# Nanobody design against an Inquilinus limosus DUF2794 protein

Target, a DUF2794 domain-containing protein from Inquilinus limosus: MSQVLDLSQIRRGRGRVYFNRGELGQLLGLYFDRVAAGEWRDYAIDHSVGIAVFSVFRHSHDRPLYGIAKTVGAQGTEYSVYEGKHRLSRSRVLAEVLELFERKLTLVRD

Starting nanobody (VHH): QVQLQESGGGLVQAGGSLRLSCAASGSSISDLPVGWYRQAPGKQREFVAISFDTLIKYAGSVKGRFTISRDNAKNTVYLQMNSLEPEDTAVYYCNVLKDGKHYWGQGTQVTVSA

Modelled complex:
Amino acid sequence: MSQVLDLSQIRRGRGRVYFNRGELGQLLGLYFDRVAAGEWRDYAIDHSVGIAVFSVFRHSHDRPLYGIAKTVGAQGTEYSVYEGKHRLSRSRVLAEVLELFERKLTLVRD
Amino acid sequence: QVQLQESGGGLVQAGGSLRLSCAASGSSISDLPVGWYRQAPGKQREFVAISFDTLIKYAGSVKGRFTISRDNAKNTVYLQMNSLEPEDTAVYYCNVLKDGKHYWGQGTQVTVSA
Repeated sequence: MSQVLDLSQIRRGRGRVYFNRGELGQLLGLYFDRVAAGEWRDYAIDHSVGIAVFSVFRHSHDRPLYGIAKTVGAQGTEYSVYEGKHRLSRSRVLAEVLELFERKLTLVRD
Repeated sequence: QVQLQESGGGLVQAGGSLRLSCAASGSSISDLPVGWYRQAPGKQREFVAISFDTLIKYAGSVKGRFTISRDNAKNTVYLQMNSLEPEDTAVYYCNVLKDGKHYWGQGTQVTVSA
């Protein structure tokens, strides 16, 4: 009889990635400030194996303006901001990638 | 699955007040983002207010006039709307975010006459 958890499942060690309560609070705080400013209109959250993405939209049913990703891998948790295929910011600290939206200067591609 | 039922809408003269209620069932909303949105005829649904943990935010057009609050014992969210203006006329919707999905009520009509 195999155990309830397969050893390969344990070794891969992850289910869906979720934003925790603190992370969601930071994301929603930023999002609704931008909605109040008329810049963003909608958001979506996708939870997948190894990654969660908070997507923001200027118009409902459009392509996302930005995606804010949380990835969990062998080196731990990392956050990134994407515009299309381009990574605009990356850090182990969510607040640091979100500073992109508060600064008028400079994005560094990784 | 979360079911939401709004109530408290109606007709009010400009400068008046209304309190909207949103009763939730099927899941506790105490740890979930909950909010209010509105949609006027011919316009897209727009954000009004959000409450999540210590986060409370308002649309600029309602800040200082509207207050979102919760009664977690009743699994209910409120929107106190003061100093109403004709531009606040809309169907108001309650929203809950659970597991990445938005749940909406059927809405309550608010009509503000001059």

## The site

The target site has a helical part (R21, L24, G25, L28, G29, F32, D33, V35 and A36) and a strand part (R41 to I45). In the starting design, the binder meets the helical part with P33 of CDR1, framework F47, and I50, F52, D53, L55 and K57 of CDR2. It reaches the strand with framework Q44 and with L97 and H102 of CDR3. Numbering is sequential along each chain and follows no antibody scheme.

All complexes here are models, and the binding outcomes are predicted from them rather than measured. Each mutant is made from, and compared with, the best design so far, called the baseline.

## The CDR3 and CDR2 loops

G100->K replaces a CDR3 glycine that only grazes target I45 and H47. The mutant is expected to be a weaker binder, and the starting design stays the baseline. The model cannot place it reliably on the target, so there are no new contacts to interpret. The loop may need the backbone freedom of glycine.

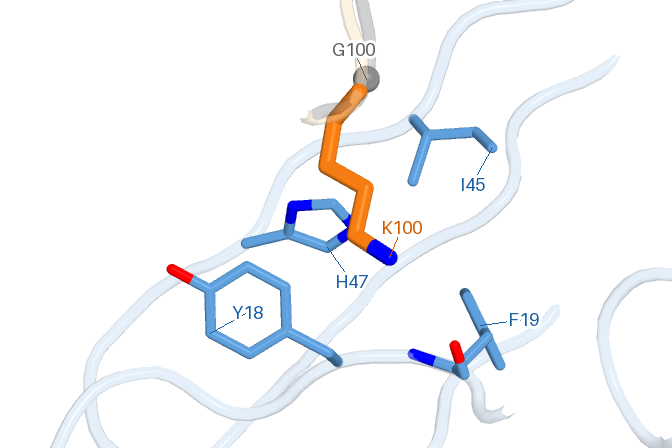
G100->K laid onto the baseline pose near target Y18, F19, I45 and H47, with the old side chain gray, the new one orange and target residues blue. Only one of the repeated predictions is pictured each time, with dashes for its possible hydrogen bonds; some don't hold up in repeat predictions, and the text doesn't count them.

F52->Y + A59->V changes two CDR2 residues. Binder F52 lies against target R21, L24, G25 and L28, while A59 has no consistent partner. Predicted binding is improved, and both mutations enter the baseline. Y52 covers the same residues, V59 still makes no lasting contact, and binder H102 gains a hydrogen bond to the backbone of target Y43. Tyrosine keeps the ring and adds a hydroxyl that may suit the polar edge of this patch, but neither mutation can be credited alone.

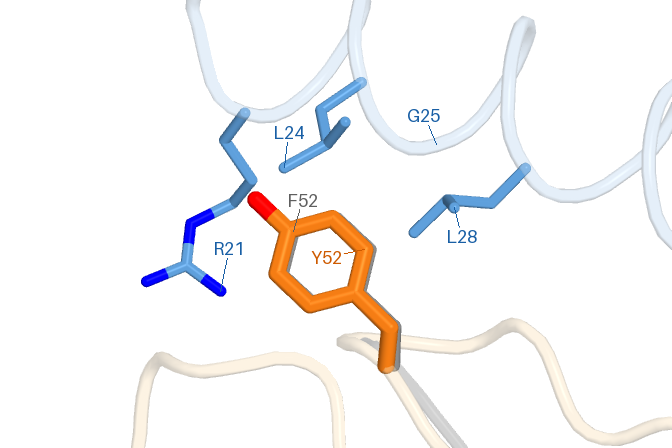
F52->Y with target R21, L24, G25 and L28.

In CDR3, L97->Y replaces a leucine that rests on target Y43 and I45. This mutant ranks higher and becomes the baseline. Y97 keeps both contacts, adds target A44 and forms a hydrogen bond to the backbone of I45. Binder H102 also gains a hydrogen bond to target D42. Tyrosine probably suits the strand because it offers both a broad ring for packing and a polar group for an exposed backbone.

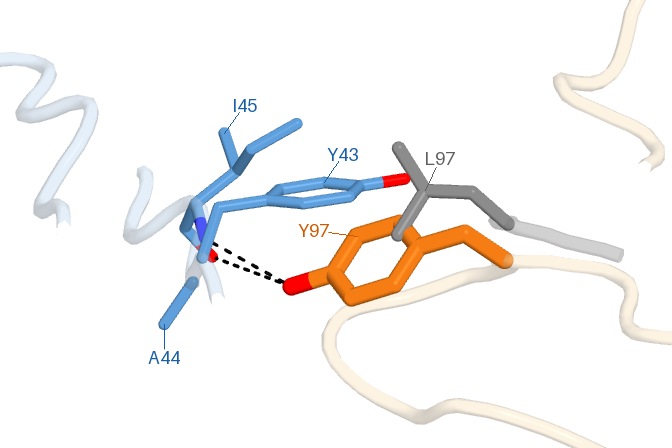
L97->Y with target Y43, A44 and I45.

## CDR2 and the helical face

Y52->F + L55->Y alters the binder ring that covers target R21, L24, G25 and L28, along with the leucine that sits on target L28 and G29. Predicted binding is sharply reduced, and the pair is dropped. No trustworthy pose emerges. The missing hydroxyl at 52, the extra bulk at 55 or both could be responsible.

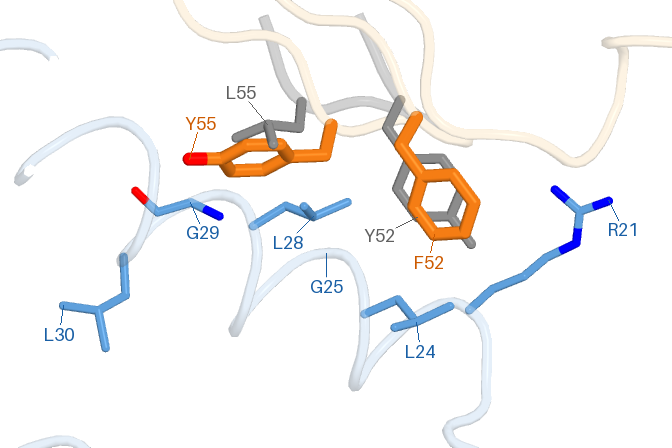
Y52->F + L55->Y with target R21, L24, G25, L28, G29 and L30.

Binder I50 touches target F32, and I50->R puts a long, charged side chain in its place. The mutant ranks far lower and is not kept. Its placement on the target is uncertain, but arginine is plausibly too large and too polar for the space beside that aromatic ring.

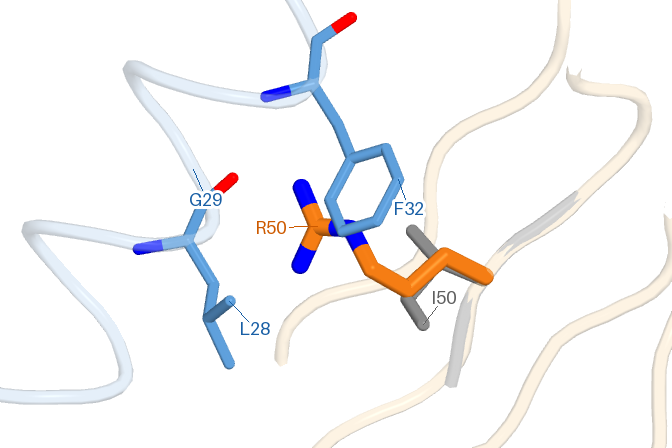
I50->R laid onto the baseline pose, with target L28, G29 and F32.

I50->L changes the same contact with target F32, keeping the size and hydrophobicity of the side chain while moving its branch point. It is predicted to bind much more weakly, so I50 stays. L50 still touches F32, and the contacts do not explain the loss. One possibility is that the space is tight enough for shape to matter.

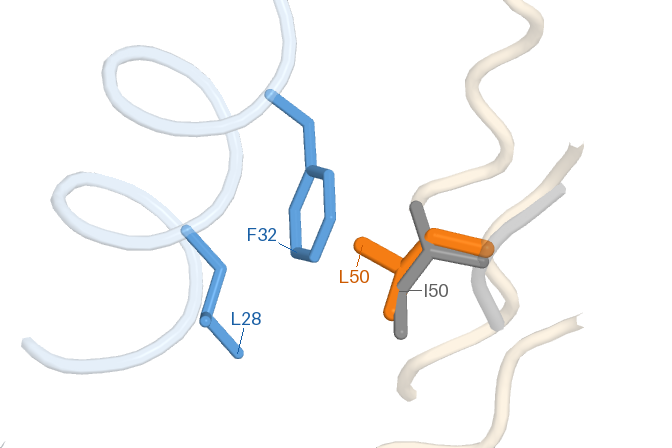
I50->L with target L28 and F32.

V59->I enlarges a CDR2 residue that has no regular contact with the target. Predicted binding is essentially unchanged, and the baseline keeps valine. Isoleucine finds no stable partner either, which probably explains why the extra carbon matters so little.

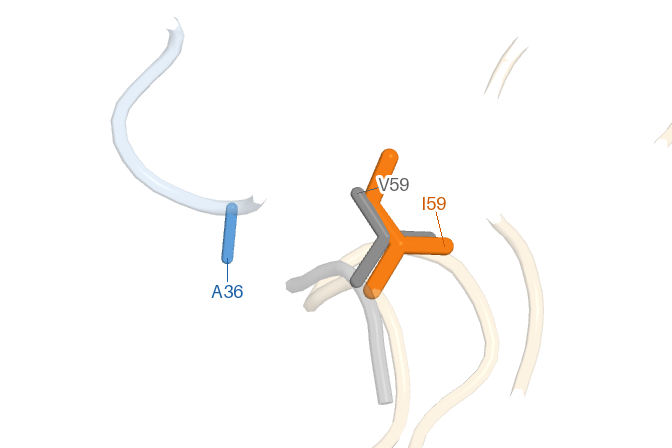
V59->I with target A36.

## Aromatic contacts on the strand and helix

Y97->F + H102->Y changes both of the main CDR3 contacts. Binder Y97 lies along target Y43, A44 and I45 and bonds to the I45 backbone. Binder H102 leans on target Y43 and forms hydrogen bonds with its backbone and with D42. The pair is expected to hurt badly and is discarded. F97 touches only I45, without the hydrogen bond, while Y102 keeps the Y43 interactions but loses D42. Reduced packing and lost polar links are likely causes, though the share of each mutation is unknown.

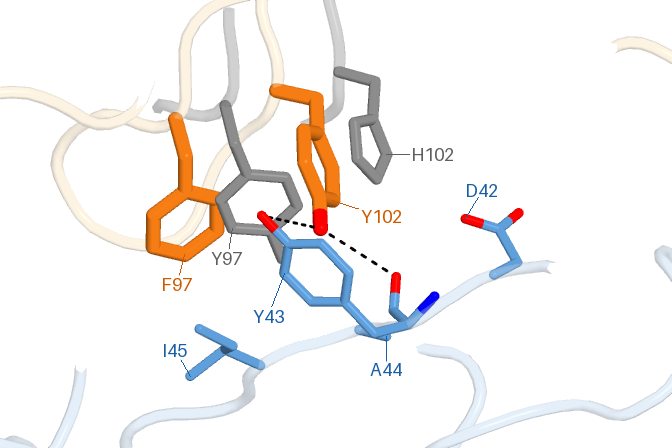
Y97->F + H102->Y with target D42, Y43, A44 and I45.

Y52->F + L55->V removes the hydroxyl from the ring over target R21, L24, G25 and L28, and shortens the side chain on target L28 and G29. This mutant is expected to be a much weaker binder, and the baseline stands. The model gives no dependable pose. Valine may fall short of the helix, but its effect cannot be separated from that of the change at 52.

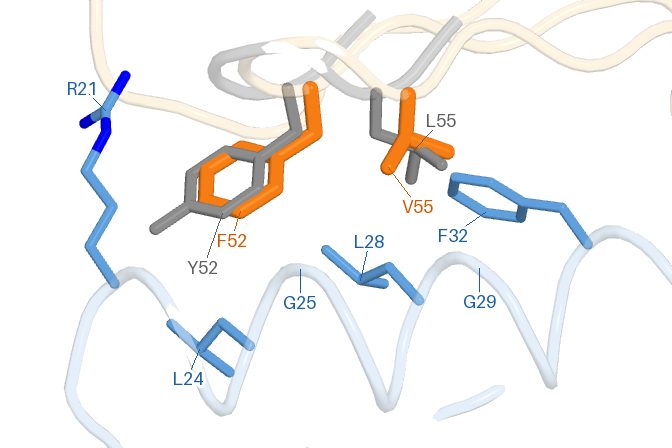
Y52->F + L55->V with target R21, L24, G25, L28, G29 and F32.

## Around target F32 and Y43

I50->A + K98->Y trims the binder residue touching target F32 and replaces a CDR3 lysine that has no persistent target contact. The mutant is predicted to bind more tightly, and both mutations are carried forward. A50 still meets F32, Y98 makes no consistent contact, and binder F47 now reaches target A36. A smaller residue at 50 may let the helix settle closer to the framework, although Y98 could also contribute by shaping CDR3.

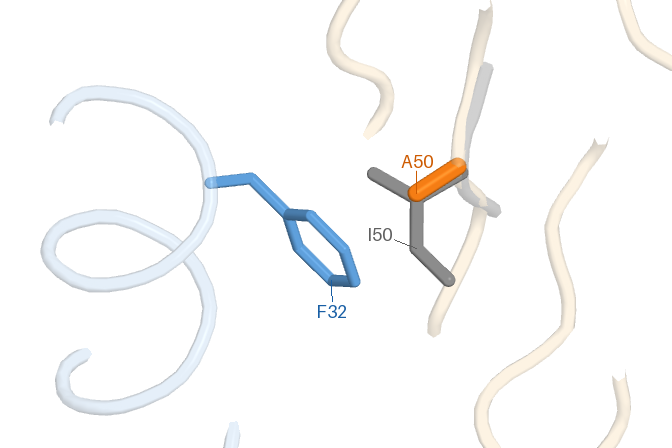
I50->A with target F32.

In CDR1, P33->D replaces a proline that sits against target L28. Predicted binding is greatly reduced, so proline is retained. The new aspartate touches target F32 and forms a hydrogen bond with target Y43. Binder Y52 picks up F32, but Y52 and D53 stop packing against target R21, and binder K57 leaves target G29. A charge beside this hydrophobic patch seems to shift CDR2 at a cost that the new bond does not repay.

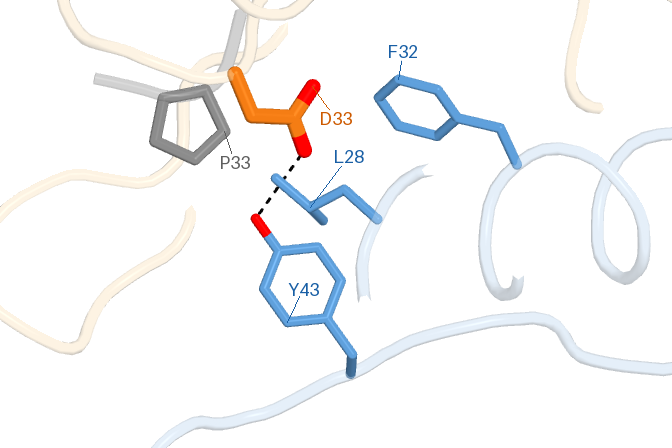
P33->D with target L28, F32 and Y43.

A50->Q + Y97->M changes the alanine beside target F32 and the tyrosine that spans target Y43 to I45. The mutant ranks far below the baseline and is set aside. Q50 still touches F32, and M97 keeps Y43 and I45 but loses A44 and the backbone hydrogen bond. Binder F47 also loses target A36, and binder Y52 and D53 lose their packing with target R21. Crowding at 50 and a poorer fit to the strand may both contribute.

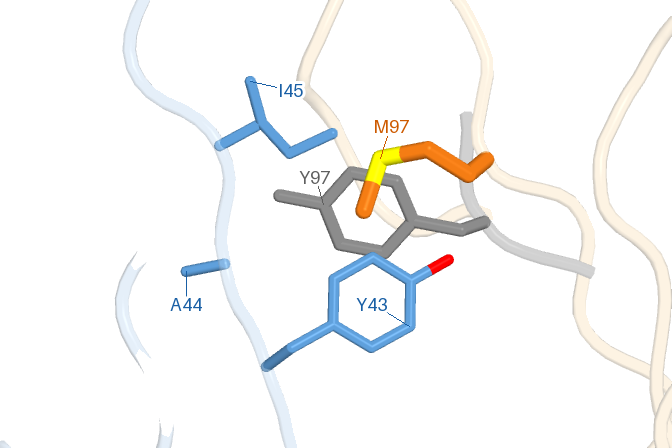
Y97->M with target Y43, A44 and I45.

## The helix from target R21 to F32

L55->Y, this time alone, replaces the binder leucine on target L28 and G29. It is expected to hurt, and leucine stays. Y55 contacts target G25, G29 and F32 but not L28. Elsewhere, binder Y52 trades target R21 for F32, binder K57 trades target G29 for A36, and binder F47 loses F32. A backbone hydrogen bond also appears between binder R45 and target R41. Glycines leave a shallow stretch on a helix, and a large ring there probably forces the binder to sit differently.

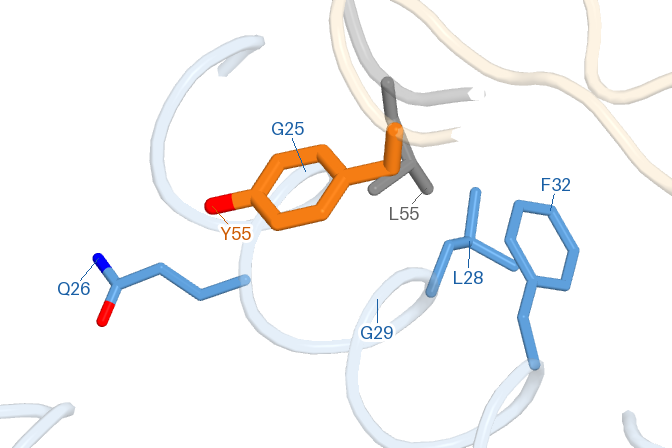
L55->Y with target G25, Q26, L28, G29 and F32.

D53->V removes the charge from a binder residue that both lies against target R21 and forms a salt bridge with it. The mutant ranks about level with the baseline, which keeps D53. Valine preserves the packing without the salt bridge. This suggests that the charge pair adds little overall, as is common for salt bridges exposed to water.

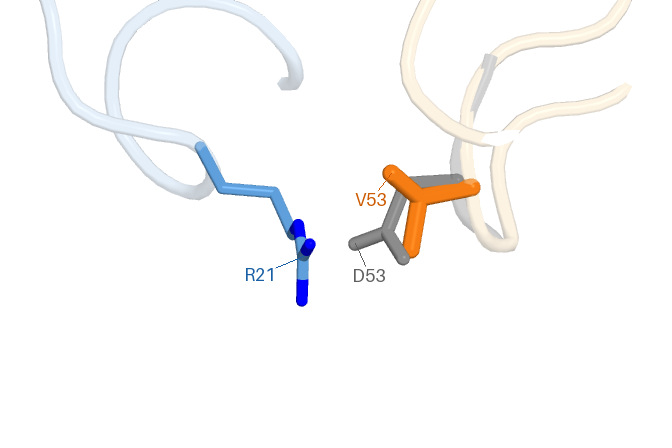
D53->V with target R21.

L55->F + Y58->K changes the leucine on target L28 and G29, plus a CDR2 tyrosine that just brushes target A36. Predicted binding is reduced, and neither mutation is adopted. F55 keeps G29 but exchanges L28 for target F32, and K58 has no stable contact. Binder V59 gains A36, while binder K57 loses G29. The shift away from L28 resembles that with tyrosine at 55, which points to the ring, though K58 may play a part.

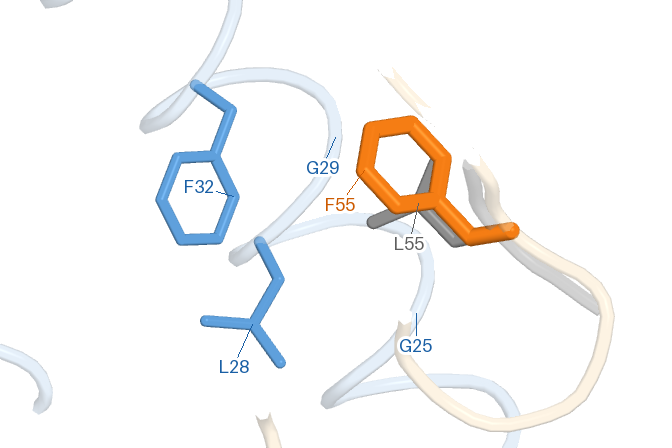
L55->F with target G25, L28, G29 and F32.

L55->G + Y97->L deletes the side chain on target L28 and G29 and returns the tyrosine on target Y43, A44 and I45 to leucine. The result is expected to be a far weaker binder and is not carried forward. G55 has no sustained contact, and L97 lacks both A44 and the backbone hydrogen bond. Binder Y52 moves from target R21 and L24 toward G29 and F32, and binder K57 loses G29. The drop probably reflects losses on both parts of the site.

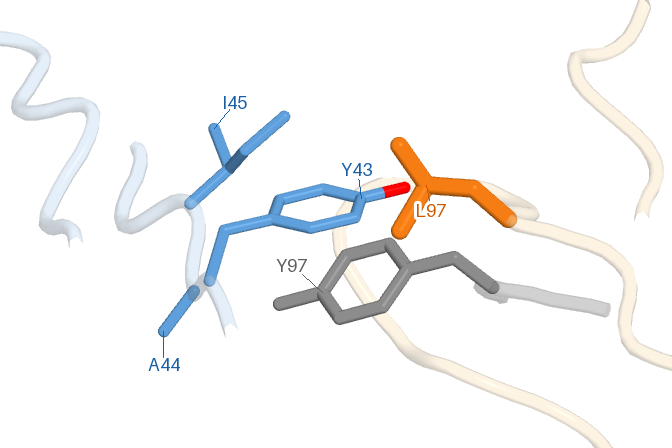
Y97->L with target Y43, A44 and I45.

A50->D + Y52->F changes the alanine next to target F32 and the tyrosine over target R21, L24, G25 and L28. This mutant is predicted to bind far more weakly, leaving the baseline as it is. D50 still touches F32, while F52 gives up R21 and gains F32. Binder F47 loses F32, binder L55 moves from target L28 and G29 to G25 and F32, and binder K57 reaches target A36. Burying a carboxylate against a phenyl ring is likely to be costly, but the change at 52 may add to the loss.

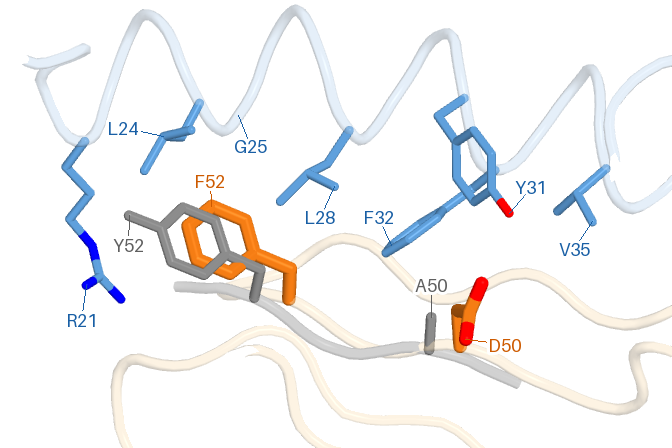
A50->D + Y52->F with target R21, L24, G25, L28, Y31, F32 and V35.

## The whole interface

The best design carries I50->A + F52->Y + A59->V + L97->Y + K98->Y. It ranks far higher than the starting nanobody, and its interface is modeled with confidence.

Final sequence: QVQLQESGGGLVQAGGSLRLSCAASGSSISDLPVGWYRQAPGKQREFVAASYDTLIKYVGSVKGRFTISRDNAKNTVYLQMNSLEPEDTAVYYCNVYYDGKHYWGQGTQVTVSA

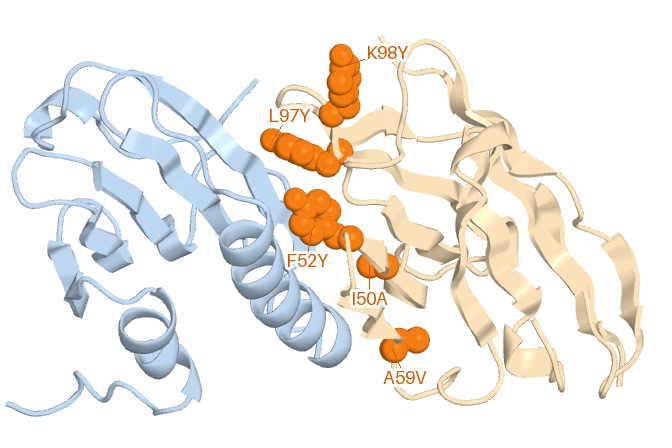
The final complex, with the target pale blue, the binder pale orange and the side chains that differ from the start as orange spheres.

On the target strand, the predictions favor side chains that combine packing with hydrogen bonds. Tyrosine at binder 97 has the clearest support, since it is expected to help as a single mutation. Binder H102 complements it by bonding to target D42 and the Y43 backbone.

On the helical face, the predictions favor closely fitted, mostly hydrophobic binder residues: proline at 33 against target L28, alanine at 50 and phenylalanine at 47 against target F32, tyrosine at 52 across target R21 to L28, and leucine at 55 over target L28 and G29. A50 and Y52 arrive together with Y98 and V59 respectively, so their individual benefits remain inferred.

Around this core, binder D31 and D53 form salt bridges with target R21, binder K57 pairs with target D33, and binder Q44 forms a hydrogen bond with target R41. Only D53 among these is mutated, and it accepts valine with little predicted change.

The predictions argue against a charge at binder 33 or 50, larger side chains at 50, an aromatic ring at 55 and lysine at 100. Pairs of mutations that shorten L55 or remove either Y52 or Y97 also rank far lower. Several lower-ranked mutants gain contacts while pulling Y52 away from target R21, so a new contact is best judged by what it displaces.